# Reshaping a nanobody against a Mur ligase N-terminal domain

A glutamine on a strand of the target stood out at this site, with four side chains of the starting nanobody gathered around it. The target was the Mur ligase N-terminal catalytic domain-containing protein from Nitrospira sp., possibly just one domain of it. All structures and binding effects described here were computed, not measured.

Target sequence: MARDPLTVTQLLAALHGQVEVQEQRGDVNRPVHGIADDSRAVTGGSLFVAVKGERVDGHDFIEQAIKAGAGAVIAQAAVASGSVPFVRVADSRKALGLLGSRFYGDPSARLKKSSA

Starting nanobody, 117 residues: QVQLAESGGGLVQPGGSLRLSCSASGGFSSIFSMGWYRQAPGKQRELVASILRSRNPVTNYADSVKGRFTISRDNVEKRVYLEMNNLKPEDTAVYYCNAVYKYDMYWGQGTQVTVSS

A model of the two together, with the target as the first chain:
């Protein structure tokens, strides 16, 4: 039997003691249906994590991610997020790794029977 | 496994104040998030305020309560408080304590707040 999807706040618990949460706003009790660091991969209800890469800064694509249906945003910089829940963290790259590991690598976090 | 108990609700006139308290029990050394939600009859449960366990407390407030409500947390006694000032009739609801511990979400039984002349 599948468990309900984790909320933003439940996923943020993966950061406790590892990455400092610096700001939160909006309803972070919203379920997460996927995690993306590329605005082109965002689907409805995705958690978008803005990460600064060598060539591209993910913070420049937050507005695009919201338009693509992101249900929440995690970022390292203080940015506008409209009505979408927002969380600012000290290290968004490390957060992406921890959140992704919790969401995709932990069977209890996903709890779905997948058959292709 | 986490048990939450709310107190401090009641009947108050518009413009009045109340302080809600919630205690957590179950032997936890650290609870990541605690907060308050409310539900008025016929409406969906909505976030009122939340507070994270962090070096600097990180709070989150619904727009409708900003400037009037203050959340605070006592990590030693594992309590969360909601100071509610300048209460309005639209604040009337059952208020639920909420906590997140080890990826699980826990709820109290709720406490009634009624703002009426």
């Amino acid at each position: 039997m599948a468990r309900d999807p984790l909320t933003v706040t439940q996923l943020l618990a993966a950061l406790h003691g590892q990455v400092e949460v610096q700001e939160q706003r909006g309803d972070v009790n919203r379920p997460v249906h996927g995690i993306a660091d590329d605005s082109r991969a965002v689907t409805g209800g995705s958690l978008f994590v803005a990460v600064k890469g060598e060539r591209v800064d993910g913070h420049d694509f937050i507005e695009q991610a919201i338009k693509a249906g992101a249900g929440a945003v995690i970022a390292q910089a203080a940015v506008a997020s409209g009505s979408v829940p927002f969380v600012r963290v000290a290290d968004s790259r490390k957060a992406l790794g921890l959140l992704g590991s919790r969401f995709y690598g932990d069977p209890s976090a996903r709890l779905k029977k997948s058959s292709a | 496994q986490v048990q939450l108990a709310e107190s401090g609700g009641g009947l108050v006139q518009p413009g009045g104040s109340l302080r809600l308290s919630c205690s957590a029990s179950g032997g936890f050394s650290s609870i990541f998030s605690m907060g308050w939600y409310r539900q008025a009859p016929g409406k969906q449960r909505e976030l009122v305020a939340s507070i994270l366990r962090s070096r600097n407390p990180v709070t989150n407030y619904a727009d409708s309560v900003k400037g009037r409500f203050t959340i605070s947390r006592d990590n030693v006694e594992k309590r969360v408080y909601l100071e509610m000032n300048n209460l309005k009739p639209e604040d009337t609801a059952v208020y639920y304590c909420n906590a997140v511990y080890k990826y699980d979400m826990y709820w109290g039984q709720g406490t009634q707040v009624t703002v009426s002349s």

Numbering runs sequentially along each chain, without an antibody scheme. That glutamine, target Q24, accepted or donated a hydrogen bond with binder S50 and lay against binder L52, V58 and N60. Nearby, CDR1 and CDR3 covered the target helix carrying T9, Q10, L12 and A13. At each step, a script changed the best design so far, called the parent.

## Step 1: K102D

Computed against the starting design, K102D was positive for binding, and it was kept. Neither lysine nor aspartate at this CDR3 position held a steady target contact, so contacts did not explain the gain. The charge reversal may have suited the nearby target R102, which touched the next binder residue, Y103.

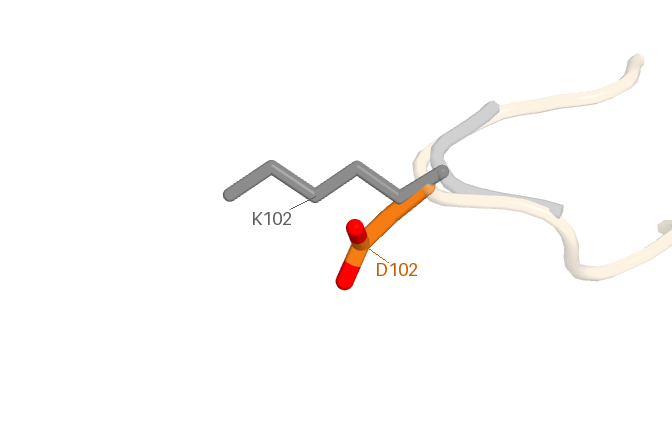
Close-up of K102D, with the old side chain gray and the new one orange; target residues, blue in these views, are too distant to be drawn here. These views use one predicted model apiece and draw its polar contacts as dashes; the discussion ignores those that don't recur across predictions.

## Step 2: L52I + V100P

The L52I + V100P mutant was classed as strongly affinity-reducing in the prediction, and it was dropped. In the parent, L52 in CDR2 rested on target V21 and Q24, and V100 in CDR3 on target T9 and Q10. The variant could not be placed reliably. Isoleucine branches closer to the backbone than leucine, and proline constrains the backbone and removes its amide hydrogen, so either could have disturbed the fit.

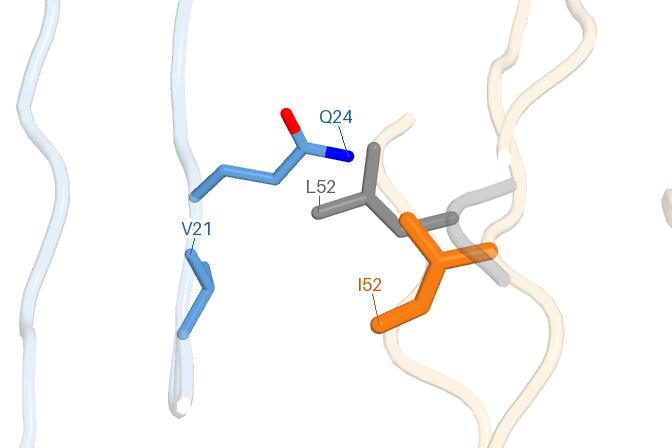
L52I beside target V21 and Q24, with the variant laid onto the parent's pose.

## Step 3: S54Q

Variant S54Q had higher predicted affinity than the parent and replaced it. Serine at this CDR2 position had made no lasting contact. Glutamine lay against target V21 and hydrogen-bonded to its backbone. The longer side chain probably supplied the reach needed to bring an amide to that main chain.

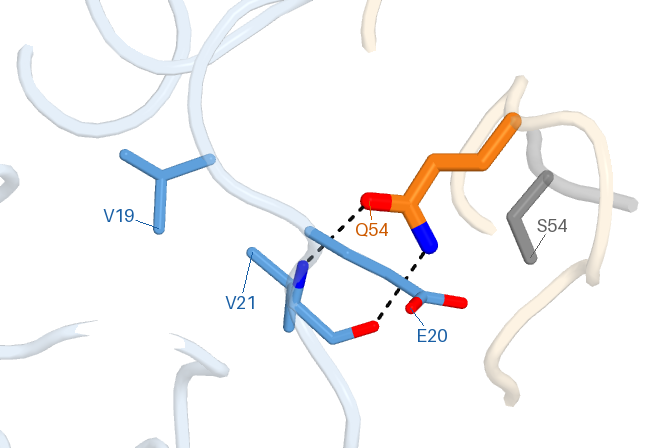
S54Q with target V19, E20 and V21.

## Step 4: V58P

Next to the parent, the V58P variant was predicted to bind about equally well, and it was not adopted. Valine in CDR2 had run along target strand residues Q22, E23 and Q24, whereas proline touched V21. Binder N56 also lost its hydrogen bond to target E20. The new packing may have offset those losses.

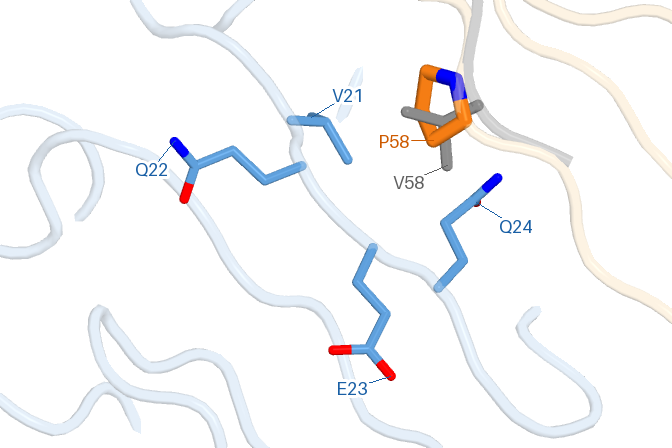
V58P with target V21, Q22, E23 and Q24.

## Step 5: L52R + V100P

In the calculation, L52R + V100P was strongly negative for binding, and the parent stayed. No dependable pose emerged to replace the packing of L52 on target V21 and Q24 or of V100 on target T9 and Q10. Arginine would bring a charge to a partly hydrophobic patch, but the accompanying proline could equally have been responsible.

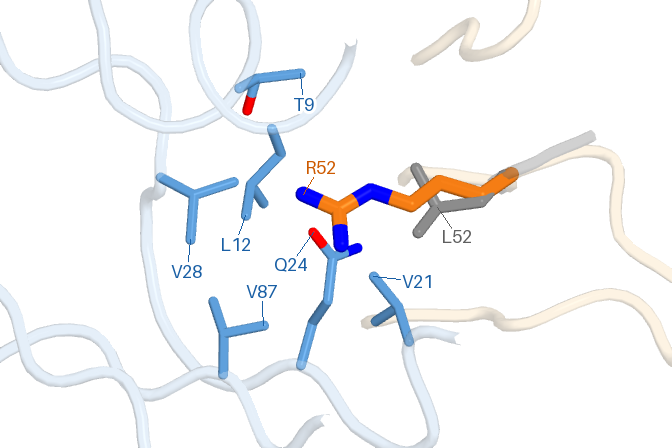
L52R among target T9, L12, V21, Q24, V28 and V87, with the variant laid onto the parent's pose.

## Step 6: V58L + Y103V

The prediction classed V58L + Y103V as affinity-reducing, and it was set aside. Leucine kept valine's strand contacts and added target V21. In CDR3, Y103 had covered target A13, A14 and R102. Valine kept R102 and the backbone hydrogen bond to target Q10, but traded the two alanines for L6.

Elsewhere, binder R53 gained a backbone hydrogen bond to target H16 and binder N56 packed against target E20, while binder N60 lost target R25. Removing the broad ring from the helix was a plausible cost, though neither change was tested alone.

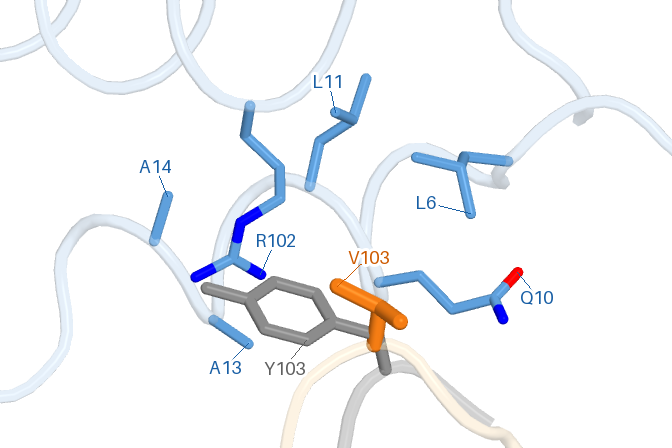
Y103V with target L6, Q10, L11, A13, A14 and R102.

## Step 7: L52A + V100S

Predicted affinity for L52A + V100S was far lower than the parent's, and the pair was discarded. The model found no convincing arrangement of the complex. Both side chains had shrunk, presumably leaving gaps over target V21 and Q24 on one side and T9 and Q10 on the other.

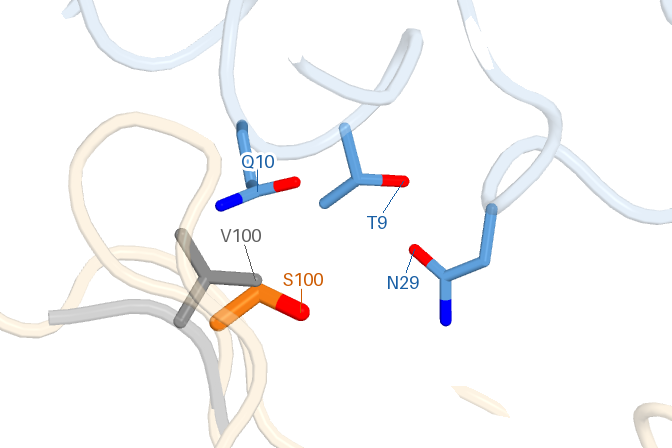
V100S near target T9, Q10 and N29, with the variant laid onto the parent's pose.

## Step 8: L52A + V100A

Beside the parent, L52A + V100A was expected to bind far worse, and it too was discarded. Again the pose was uncertain. Alanine at binder position 100 did not rescue the pair, so serine's polarity could not be the whole explanation for the previous step. Lost nonpolar bulk, at either position or both, fitted the two results.

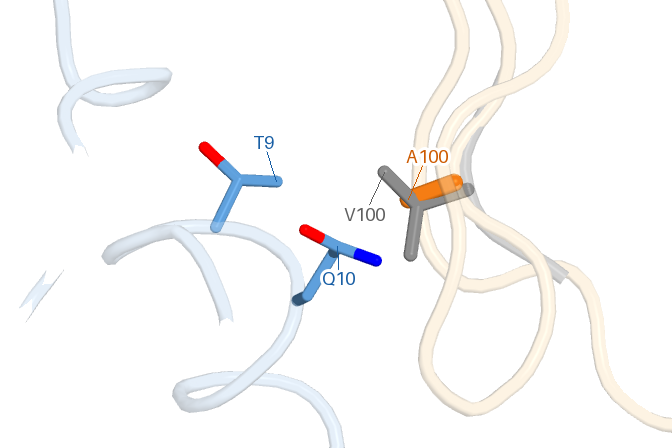
V100A near target T9 and Q10, with the variant laid onto the parent's pose.

## Step 9: S50K

Computed against the parent, S50K was strongly negative for binding and was not kept. By now this CDR2 serine only grazed target Q24, yet lysine left the complex without a reliable pose. A long, charged side chain probably had no room there.

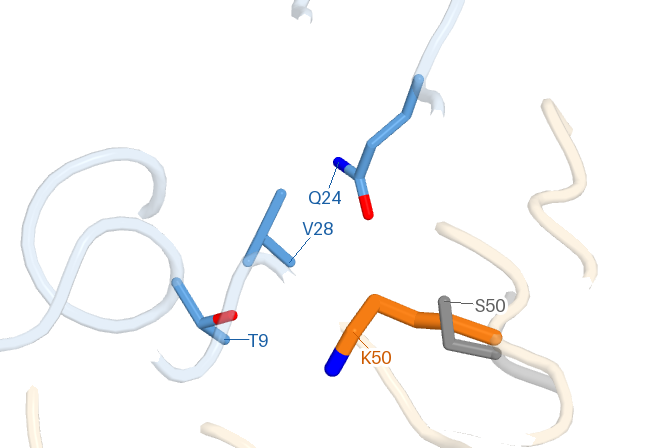
S50K with target T9, Q24 and V28.

## Step 10: S33G

Mutant S33G was predicted to be strongly affinity-reducing, and the parent stood. Serine in CDR1 had brushed target T9, and glycine made no stable contact. So faint a contact hardly explained the size of the loss. Glycine may have loosened the backbone next to binder F32, which faced the target helix.

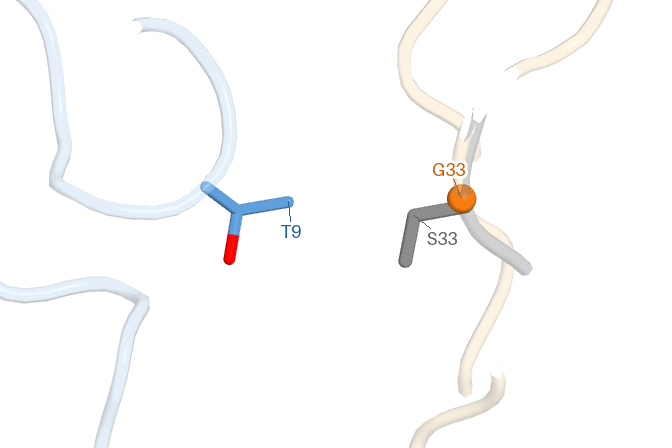
S33G beside target T9.

## Step 11: S33A

Variant S33A had lower modelled affinity than the parent and was dropped. Alanine brushed target T9 just as serine had, so the contacts did not distinguish them. The loss was smaller than with glycine, suggesting that both having a side chain and having a polar group on it helped.

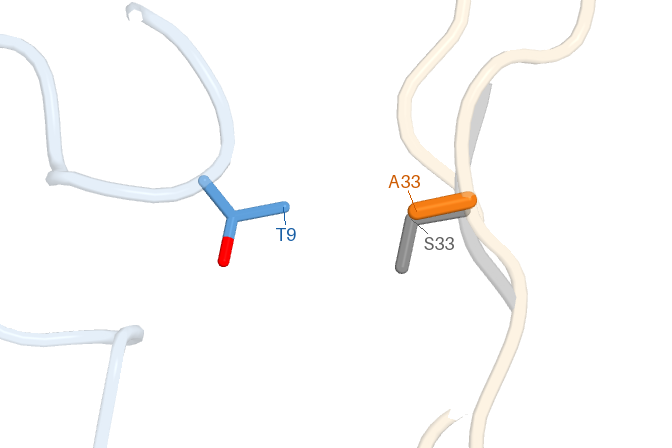
S33A beside target T9.

## Step 12: N56R + M105N

Next to the parent, N56R + M105N was predicted to bind better, and both changes were carried forward. In CDR2, arginine turned the hydrogen bond with target E20 into a salt bridge. In CDR3, methionine had simply lain against target Q10 and N29, whereas asparagine hydrogen-bonded to both and still packed against Q10. Binder Y37 lost its contact with N29. Each new side chain matched its partners chemically, but their shares of the gain could not be separated.

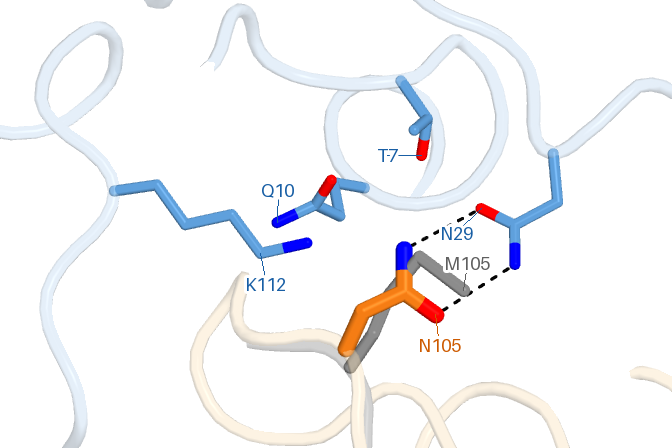
M105N with target T7, Q10, N29 and K112.

## Step 13: D104S

The computed effect of D104S on binding was essentially flat, so aspartate stayed. This CDR3 residue had only skimmed target Q10 and K113. Serine retained the light touch on Q10, and binder V58 picked up target Q24. The acidic group apparently contributed little.

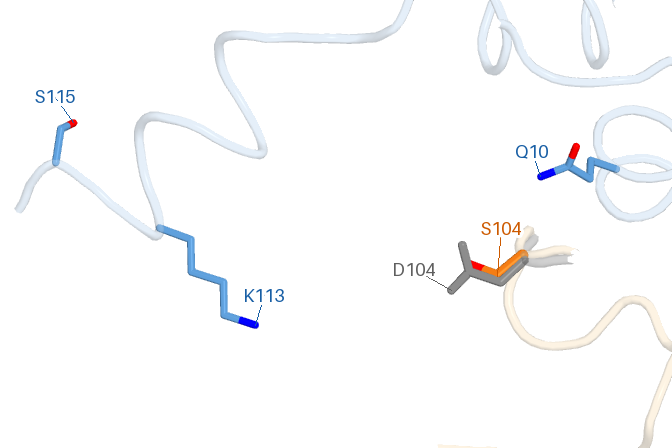
D104S with target Q10, K113 and S115.

## Step 14: S33N

Mutant S33N came out as about affinity-neutral in the prediction and was not adopted. Asparagine sat more fully against target T9 than serine had, while contact with target Q24 passed from binder L52 to V58. Together with the glycine and alanine results, this suggested a preference for a small polar side chain.

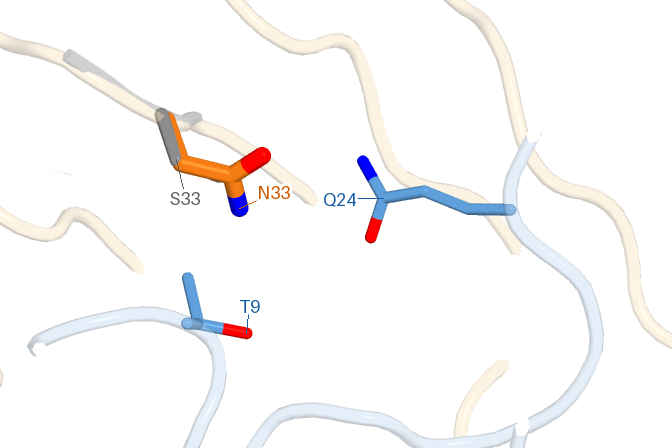
S33N with target T9 and Q24.

## Step 15: L52F + R53K

Predicted affinity for L52F + R53K was higher than the parent's, and the variant took its place. Phenylalanine kept target V21 and exchanged Q24 for L12, bridging two hydrophobic residues. Next to it in CDR2, lysine gave up arginine's marginal contact with target H16.

The surrounding interface shifted as well. Binder V58 gained target Q24, and binder D102 gained a backbone hydrogen bond to target R102. Binder F32 lost target L12 and H16, and binder Y103 lost its backbone bond to target Q10. The aromatic ring was a plausible source of the gain, although it was never tested without R53K.

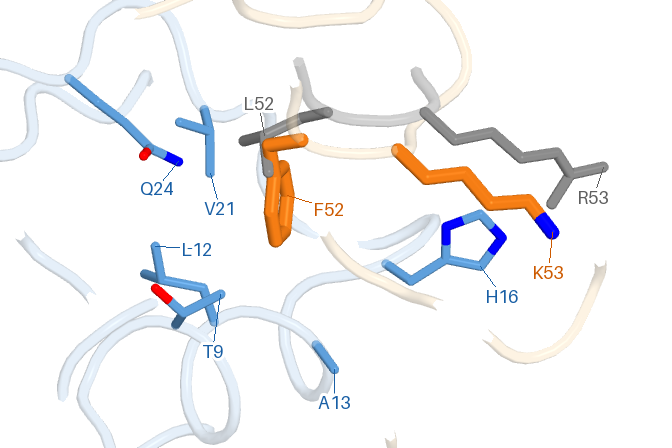
L52F + R53K with target T9, L12, A13, H16, V21 and Q24.

## Step 16: V100I + D102S

Compared with the parent, V100I + D102S was predicted to bind worse, and it was not kept. Isoleucine covered target T9 and Q10 as valine had. Binder D102 had held target R102 through both a salt bridge and a backbone hydrogen bond, and serine kept neither. Binder F32 regained target H16, and binder Y103 regained target A13 and its bond to Q10, without making up the difference. The lost charge pair was the likelier cause, though isoleucine's extra bulk could not be excluded.

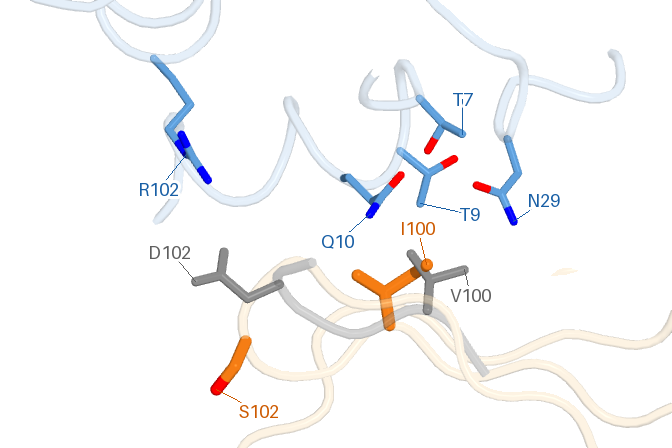
V100I + D102S with target T7, T9, Q10, N29 and R102.

## The resulting design

The best design came from step 15 and carried L52F + R53K + S54Q + N56R + K102D + M105N. It was predicted to bind far better than the starting nanobody, with a confidently modelled interface.

Final sequence: QVQLAESGGGLVQPGGSLRLSCSASGGFSSIFSMGWYRQAPGKQRELVASIFKQRRPVTNYADSVKGRFTISRDNVEKRVYLEMNNLKPEDTAVYYCNAVYDYDNYWGQGTQVTVSS

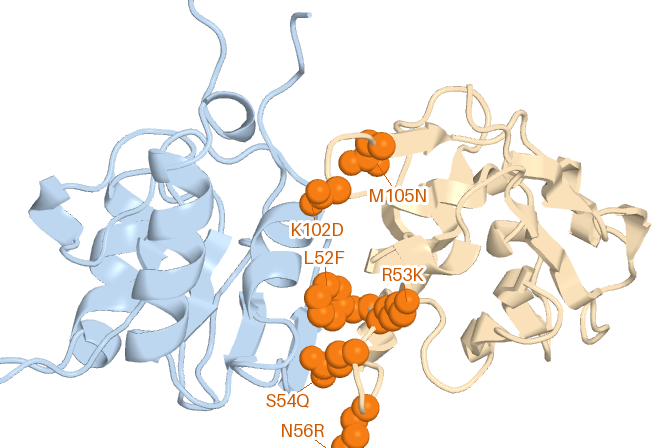
The whole final complex, with the target pale blue, the binder pale orange and the side chains that differ from the start shown as orange spheres.

## What this target wants from a binder

The predictions favored nonpolar packing at two places: binder F52 across target L12 and V21, and binder V100 against target T9 and Q10. Binder F32 covered target A13, while binder V58 and N60 followed the target strand.

Around that packing, they favored matched polar groups: glutamine at binder position 54 for the target V21 backbone, and aspartate at binder position 102 for target R102. Binder N98 and N105 hydrogen-bonded to target N29, binder Y37 to target D27, and the binder Y101 backbone to target Q10. Arginine at binder position 56 arrived with a predicted gain, but its salt bridge to target E20 was not among the final contacts.

The predictions argued against lysine at binder position 50 and against glycine or alanine at 33, where serine served well despite little contact. They also disfavored shrinking binder positions 52 and 100 together and, with less certainty about the cause, proline at 100 or valine in place of Y103.